# Reading a nanobody interface on an iron chaperone

The target is an iron chaperone from Lactobacillaceae, possibly a single domain of it.

Target sequence: MNAEILEYIDNISNAENRKKFKSIIDWTMTNYPKLDMRMAWNQPTFTDHGTFIVSYKSTIDHISVTSEVYTIQKFTKEIRNSGYKYGKMTYQIPYSENFDSKLLQTLIDFNISDKRDTTRFWRKNSDA

Starting nanobody: QVQLVESGGGLVQPGGSLRLSCAASGFHSSNKIQYWVRQAPGKGPEWLSHMFRPLNYVKYTDSVKGRFTISRDNAKNTLYLQMNSLKPDDTAVYYCVAWPNWNESDQYWGQGTQVTVSS

This is the structural model for those sequences.
Amino acid sequence: MNAEILEYIDNISNAENRKKFKSIIDWTMTNYPKLDMRMAWNQPTFTDHGTFIVSYKSTIDHISVTSEVYTIQKFTKEIRNSGYKYGKMTYQIPYSENFDSKLLQTLIDFNISDKRDTTRFWRKNSDA
Amino acid sequence: QVQLVESGGGLVQPGGSLRLSCAASGFHSSNKIQYWVRQAPGKGPEWLSHMFRPLNYVKYTDSVKGRFTISRDNAKNTLYLQMNSLKPDDTAVYYCVAWPNWNESDQYWGQGTQVTVSS
């Protein structure tokens, strides 16, 4: 884990939130060792062959899981079934709850497979 | 151990149709993603279509969109590719590919089946 990611995690002031945020990063690294990890837009960000897969942001009361508009739209039903709030490009995992690893795994698997031929960092608008 | 066996290839005239089959053995419920890939003589592989099973999601490359349809019979553990309006440019060896686990591993490839479109 590179120094910028460690610094981001260390700057999470609440100790339990810091532990939970680190655990989702560690889970992602363990289950997807072929993804590249870097800081982008001041967030831990995971890419595959140069294309965006997932990123995570810590807030005071939740972890924001960022994906693309297309992906969030495809997973709207599954996100609601997990009880999570969501926006156009994100869904929210409250720090008061354990994260749904099956939902997250399925979302990451979708992006890796669907973006296999993507050479751009982001999806094209025509993919919507 | 995973095995994929393609069948249904052959010689067909332009405008014709074929249905390819990919019978899978050695894995069942964990295989989330399956692909159809073709390789024409002297060209690199072209990834035509995939099925993402958790969402019943299918995607096609532009060259086959509207002409080819991917489907699956879960009881037979068999993936299909229905190919309509075939063109000489569709001549290739067609493979099915399975990717059971992203954190490892090897893609599993079938042996391929030849499709030849010519008058």
């Amino acid at each position: 884990m590179n120094a910028e990611i460690l610094e981001y995690i260390d700057n999470i002031s609440n100790a339990e939130n810091r532990k939970k945020f680190k655990s989702i990063i560690d889970w992602t690294m363990t289950n997807y060792p072929k993804l590249d990890m870097r800081m982008a837009w001041n967030q831990p960000t995971f890419t595959d062959h140069g294309t965006f897969i997932v990123s995570y942001k810590s807030t005071i009361d939740h972890i924001s899981v960022t994906s693309e508009v297309y992906t969030i739209q495809k997973f709207t039903k599954e996100i609601r079934n997990s009880g999570y709030k969501y926006g156009k490009m994100t869904y929210q995992i409250p720090y008061s709850e354990n994260f749904d690893s099956k939902l997250l795994q399925t979302l990451i698997d979708f992006n890796i497979s669907d973006k296999r031929d993507t050479t751009r960092f982001w999806r094209k608008n025509s993919d919507a | 151990q995973v095995q994929l066996v393609e069948s249904g290839g052959g010689l067909v005239q332009p405008g014709g149709s074929l249905r390819l089959s990919c019978a899978a053995s050695g894995f069942h419920s964990s295989n989330k993603i399956q692909y159809w890939v073709r390789q024409a003589p002297g060209k690199g592989p072209e990834w035509l279509s995939h099925m993402f099973r958790p969402l019943n999601y299918v995607k096609y490359t532009d060259s086959v969109k509207g002409r080819f349809t991917i489907s699956r019979d879960n009881a037979k553990n068999t993936l299909y590719l229905q190919m309509n309006s075939l063109k000489p440019d569709d001549t290739a060896v067609y493979y099915c590919v399975a990717w059971p686990n992203w954190n490892e591993s090897d893609q599993y490839w079938g042996q391929g089946t030849q499709v030849t479109v010519s008058s």

Numbering is sequential along each chain, not by an antibody scheme. All structures and binding changes here come from computer prediction rather than experiment.

The nanobody sits mainly against the target helix carrying T106, D109, F110, S113 and D114. Its CDR2 supplies F52, P54, L55, Y57 and K59, and also reaches target Y70, K74 and F75. In CDR3, W102 and N103 lie near target Y32 and N31. CDR1 and framework W47 add contacts around target D109, S113 and R116.

Every substitution is in the binder. Each mutant is made from, and compared with, the current lead, initially the starting design.

## F52T/K59H/W102E

F52 rests on target T106, D109 and F110, K59 pairs with target D114, and W102 covers target Y32, D109, I112 and S113. What happens when all three change?

Prediction: The mutant ranks far worse, with no reliable placement. Lost aromatic surface, a lost salt bridge or an acid near target D109 could each contribute.

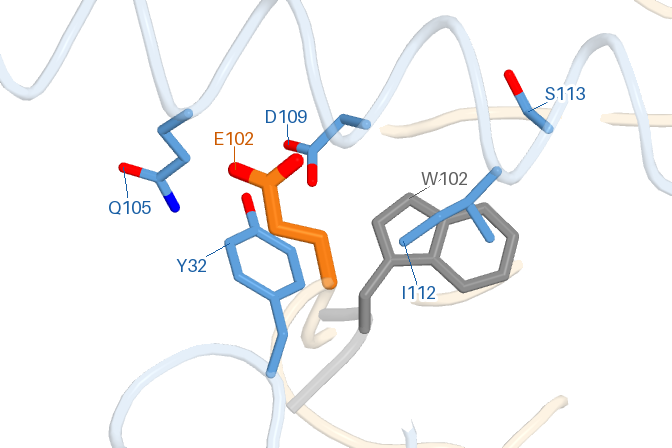
W102E by target Y32, D109, I112 and S113, with the old side chain gray, the new one orange and target residues blue. Here and below, any dashes link polar atoms that lie close in one sampled model; the text counts only contacts that most of the models share.

## F52L/W102T/N103S

N103 touches target N31. What if it shrinks along with aromatic F52 and W102?

Prediction: Binding is predicted to be far worse, and the pose is uncertain. The three effects cannot be separated here.

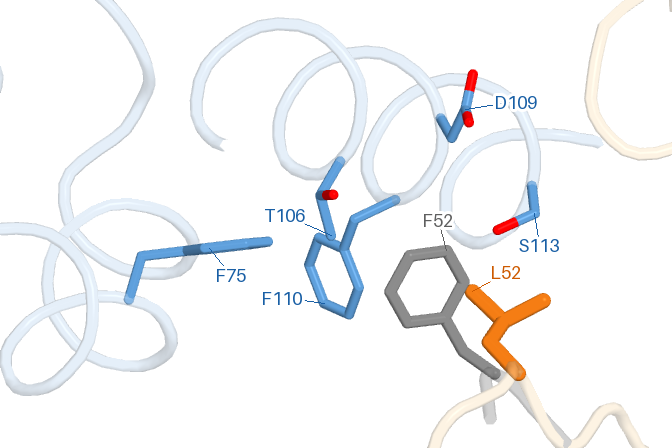
F52L by target T106, D109 and F110.

## Y57I

Y57 hydrogen-bonds to target Y70 and D114 and lies against target K74 and F110. How does isoleucine compare?

Prediction: It ranks far worse, without a dependable pose. Isoleucine has neither ring nor hydroxyl, and this partly polar site probably uses both.

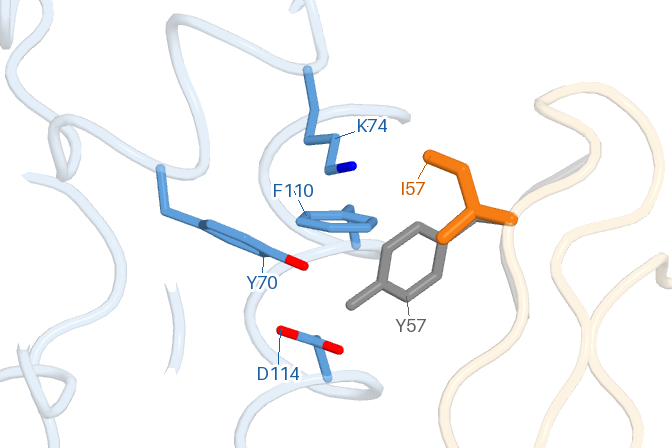
Y57I by target Y70, K74, F110 and D114.

## L55I/W102T/N103T

L55 contacts target F75 and F110. What follows when it becomes isoleucine and threonines replace W102 and N103, which sit by target Y32 and N31?

Prediction: The mutant ranks better and becomes the current lead, carrying all three substitutions forward. I55 adds target K74 and E78 to its contacts. T102 hydrogen-bonds to target D109 and touches I112, T103 meets target Y32, and binder W99 gains target S113. The fit may be closer, but no single substitution can yet be credited.

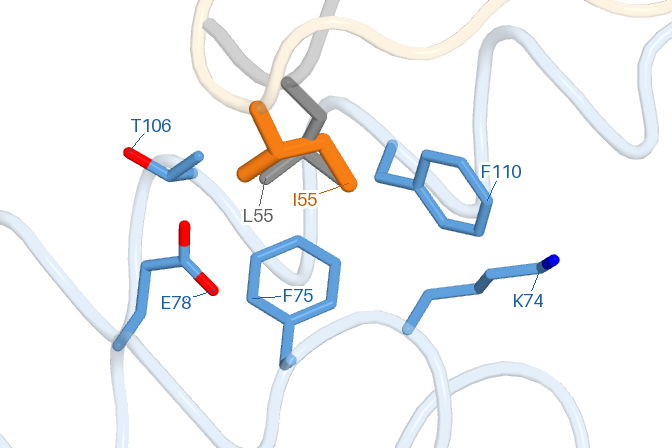
L55I by target K74, F75, E78 and F110.

## F52L

F52 still lies across target T106, D109 and F110. What does leucine do by itself?

Prediction: It is predicted to be very harmful, leaving the complex poorly defined. A flat ring probably covers this helix face in a way leucine cannot.

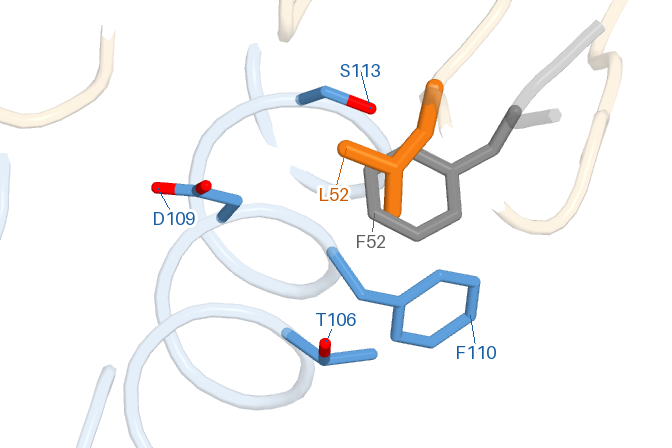
F52L by target T106, D109, F110 and S113.

## T103I

T103 leans on target Y32. What difference does a nonpolar replacement make?

Prediction: The change is predicted to be harmless but no help, and the lead keeps T103. I103 touches target N31, Y32 and Q105, while binder W99 loses target S113. The threonine hydroxyl seems dispensable.

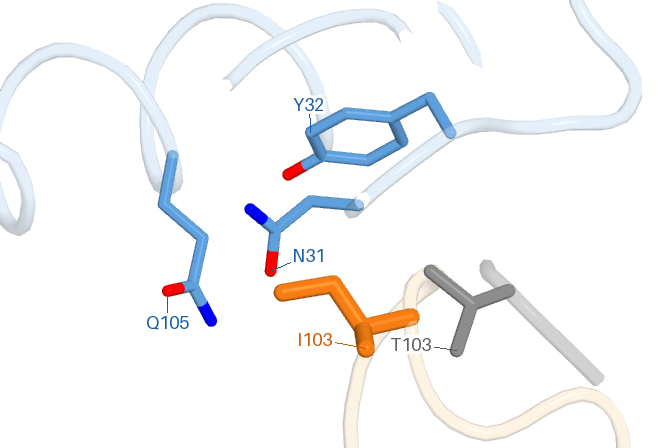
T103I by target N31, Y32 and Q105.

## N31P/F52I/E104Y

Binder N31, in CDR1, has no consistent target contact, and E104, in CDR3, only grazes target K34. How does changing them together with F52, beside target F110, turn out?

Prediction: The mutant ranks far worse and cannot be placed with confidence. Losing the F52 ring is a plausible cause, though proline may also reshape CDR1.

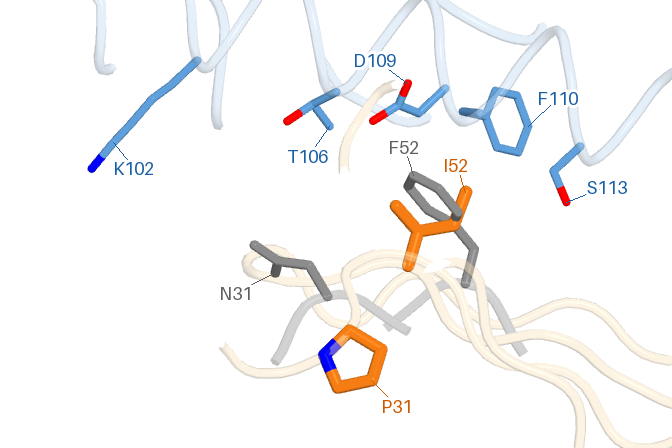
F52I and N31P, with target T106, D109, F110 and S113.

## T102W

T102 hydrogen-bonds to target D109 and touches I112. What does restoring tryptophan do?

Prediction: The mutant is predicted to bind worse. W102 keeps those contacts and adds target Y32, and binder F52 gains target F75. However, I55 loses target E78 and W99 loses target S113. The bulk may shift the nanobody, which suggests that T102 contributed to the earlier gain.

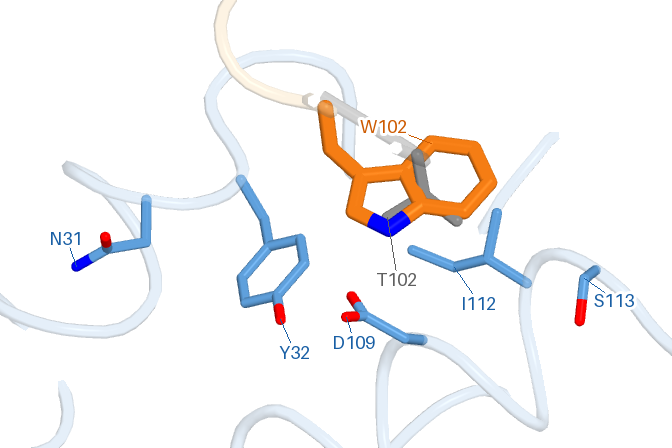
T102W by target Y32, D109 and I112.

## Y35H/Y57H/T102L

Y35, in CDR1, brushes target S113 and R116. Y57 hydrogen-bonds to target Y70 and D114, and T102 to target D109. How does replacing all three fare?

Prediction: It ranks far worse, with an unresolved binding mode. Histidine may be too short for the bonds Y57 makes, and leucine cannot hydrogen-bond through its side chain, but neither effect is isolated.

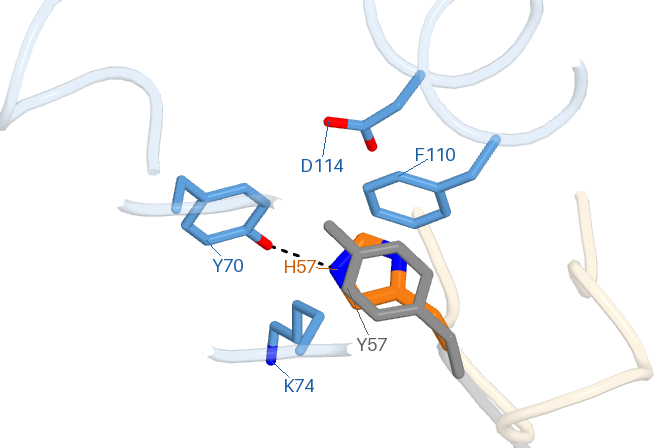
Y57H by target Y70, K74, F110 and D114.

## I55V

I55 nestles among target K74, F75, E78 and F110. Does one carbon fewer matter?

Prediction: Valine is predicted to bind far worse, and no trustworthy pose emerges. It may be too short to reach across this patch.

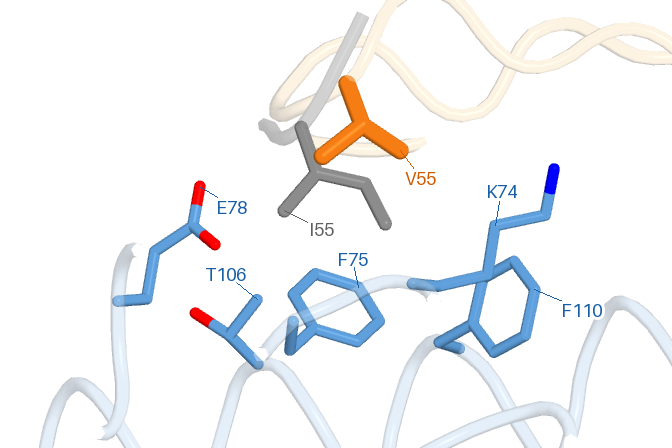
I55V by target K74, F75, E78 and F110.

## Y57L/K59N/Q107I

Y57 and K59 both engage target D114, while Q107, in CDR3, skims target R116. What is the effect of changing all three?

Prediction: The combination is predicted to be very harmful, and its placement is doubtful. Removing both the hydroxyl and the charge that meet target D114 is a likely reason.

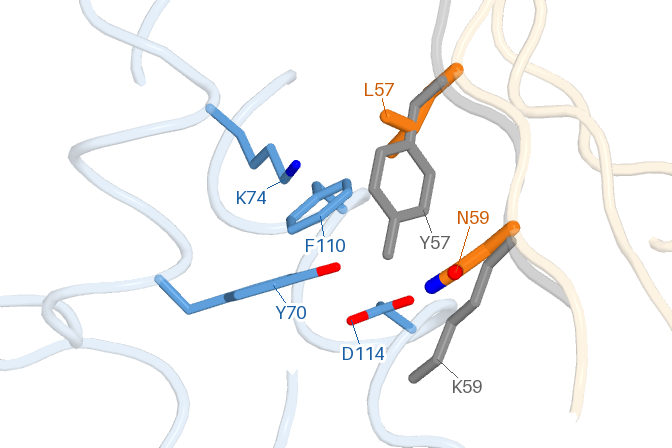
Y57L and K59N by target Y70, K74, F110 and D114.

## I55T

The neighbors of I55 include charged target K74 and E78 as well as aromatic F75 and F110. How does a polar side chain do?

Prediction: Threonine ranks far worse, with no settled pose. It is as short as valine, so insufficient nonpolar reach could explain both results.

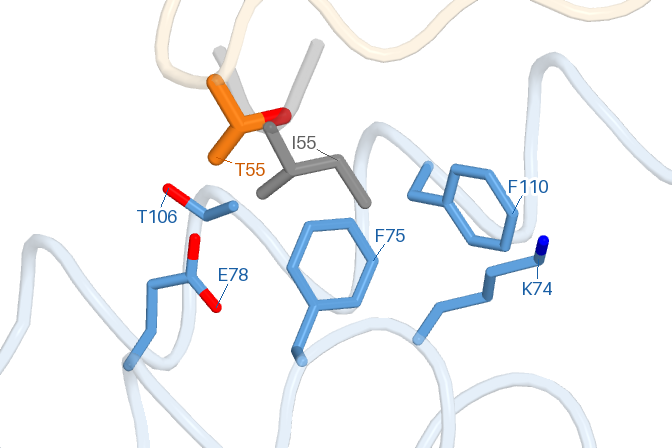
I55T by target K74, F75, E78 and F110.

## P54R

P54 touches target T106 and constrains the CDR2 backbone. What does a long, charged residue do here?

Prediction: Binding is predicted to be far worse, and the orientation becomes unclear. That small contact hardly explains the drop; altered loop shape or crowding might.

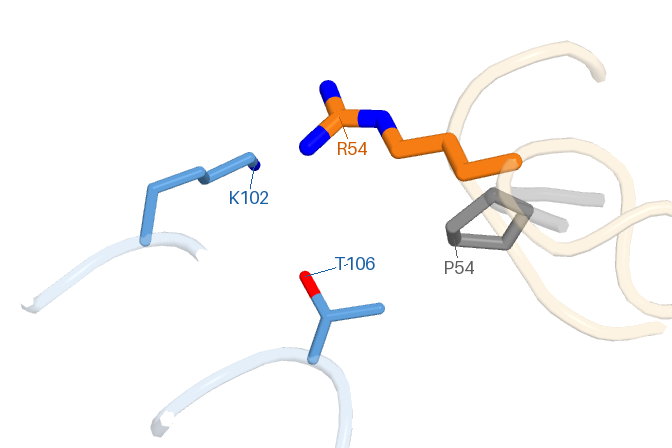
P54R by target K102 and T106.

## K59R

K59 forms a salt bridge with target D114. How does arginine compare?

Prediction: It ranks far better, and R59 joins the current lead. It keeps the salt bridge and regains a hydrogen bond to the D114 backbone that lysine made in the starting design. Binder Y35 now bonds to the backbone of target S113 and lies against R116, while binder H50 also bonds to S113. Arginine's broad guanidinium group may steady this whole region.

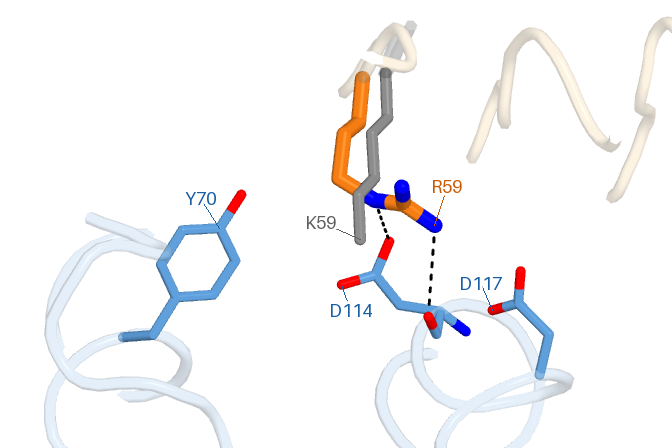
K59R by target Y70, D114 and D117.

## F52L

With R59 present, F52 still contacts target T106, D109 and F110. How does leucine fare in this setting?

Prediction: Again it ranks far worse, lacking a credible pose. R59 apparently cannot compensate for the missing ring.

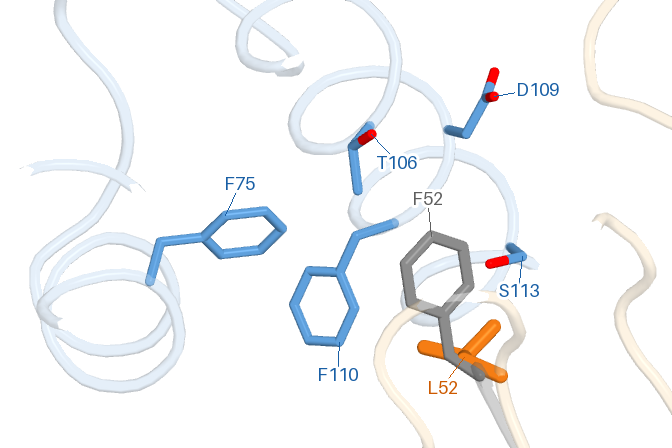
F52L by target F75, T106, D109 and F110.

## T102R

T102 touches target I112 and hydrogen-bonds to acidic D109. What does a positive charge do here?

Prediction: The substitution is predicted to be very harmful. R102 forms a salt bridge with target D109, and binder R59 presses against target D114. Yet R102 leaves target I112, Y35 and H50 lose their bonds to target S113, and I55 loses target K74. As with tryptophan, a large side chain seems to disturb contacts elsewhere.

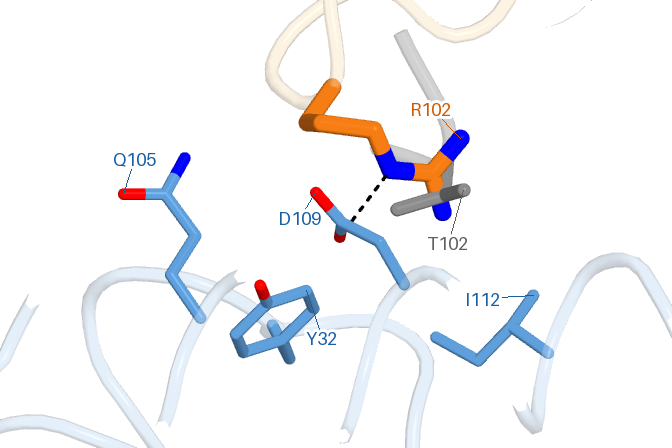
T102R by target Y32, Q105, D109 and I112.

## Y35Q/I55W/Q107E

Y35 now engages target S113 and R116, I55 sits by target F75 and F110, and Q107 barely reaches target R116. What do these three substitutions do together?

Prediction: The mutant ranks far worse and has no convincing placement. Tryptophan may overfill its site, or glutamine may miss the Y35 contacts.

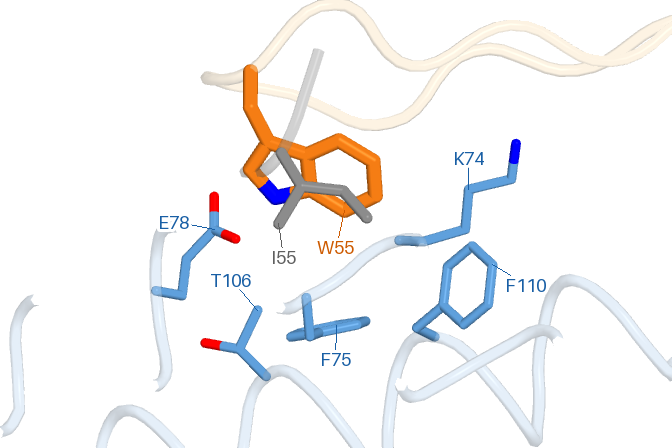
I55W by target K74, F75, E78 and F110.

## The resulting design

The best design carries L55I/K59R/W102T/N103T. It ranks far better than the start, and its predicted interface is confident.

Final sequence: QVQLVESGGGLVQPGGSLRLSCAASGFHSSNKIQYWVRQAPGKGPEWLSHMFRPINYVRYTDSVKGRFTISRDNAKNTLYLQMNSLKPDDTAVYYCVAWPNTTESDQYWGQGTQVTVSS

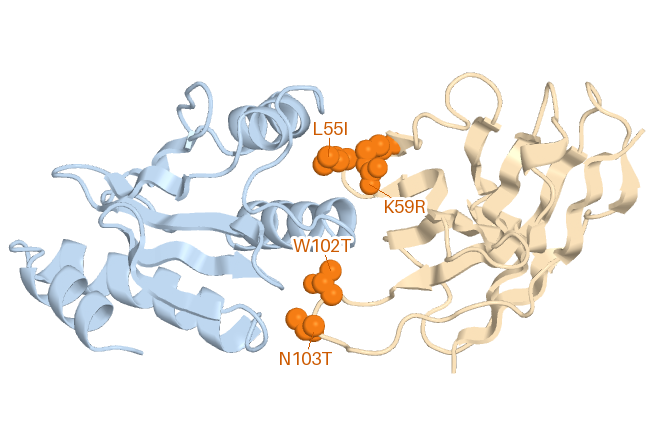
The whole final complex, target pale blue and binder pale orange, with side chains that differ from the start as orange spheres.

## What this target wants

The predictions favor a CDR2 closely fitted around target F110 and D114. That means an aromatic F52 on the helix, proline at 54, and a medium-sized nonpolar residue such as I55 by target F75. Y57 supplies both a ring and a hydroxyl, and R59 engages the side chain and backbone of target D114, supported by binder Y35 and H50 around target S113.

In CDR3, they favor small, polar T102 against target D109 and I112, while position 103 accepts threonine or isoleucine.

They argue against leucine at 52, arginine at 54, short residues at 55, isoleucine at 57, and bulk at 102, even when that bulk brings a new salt bridge.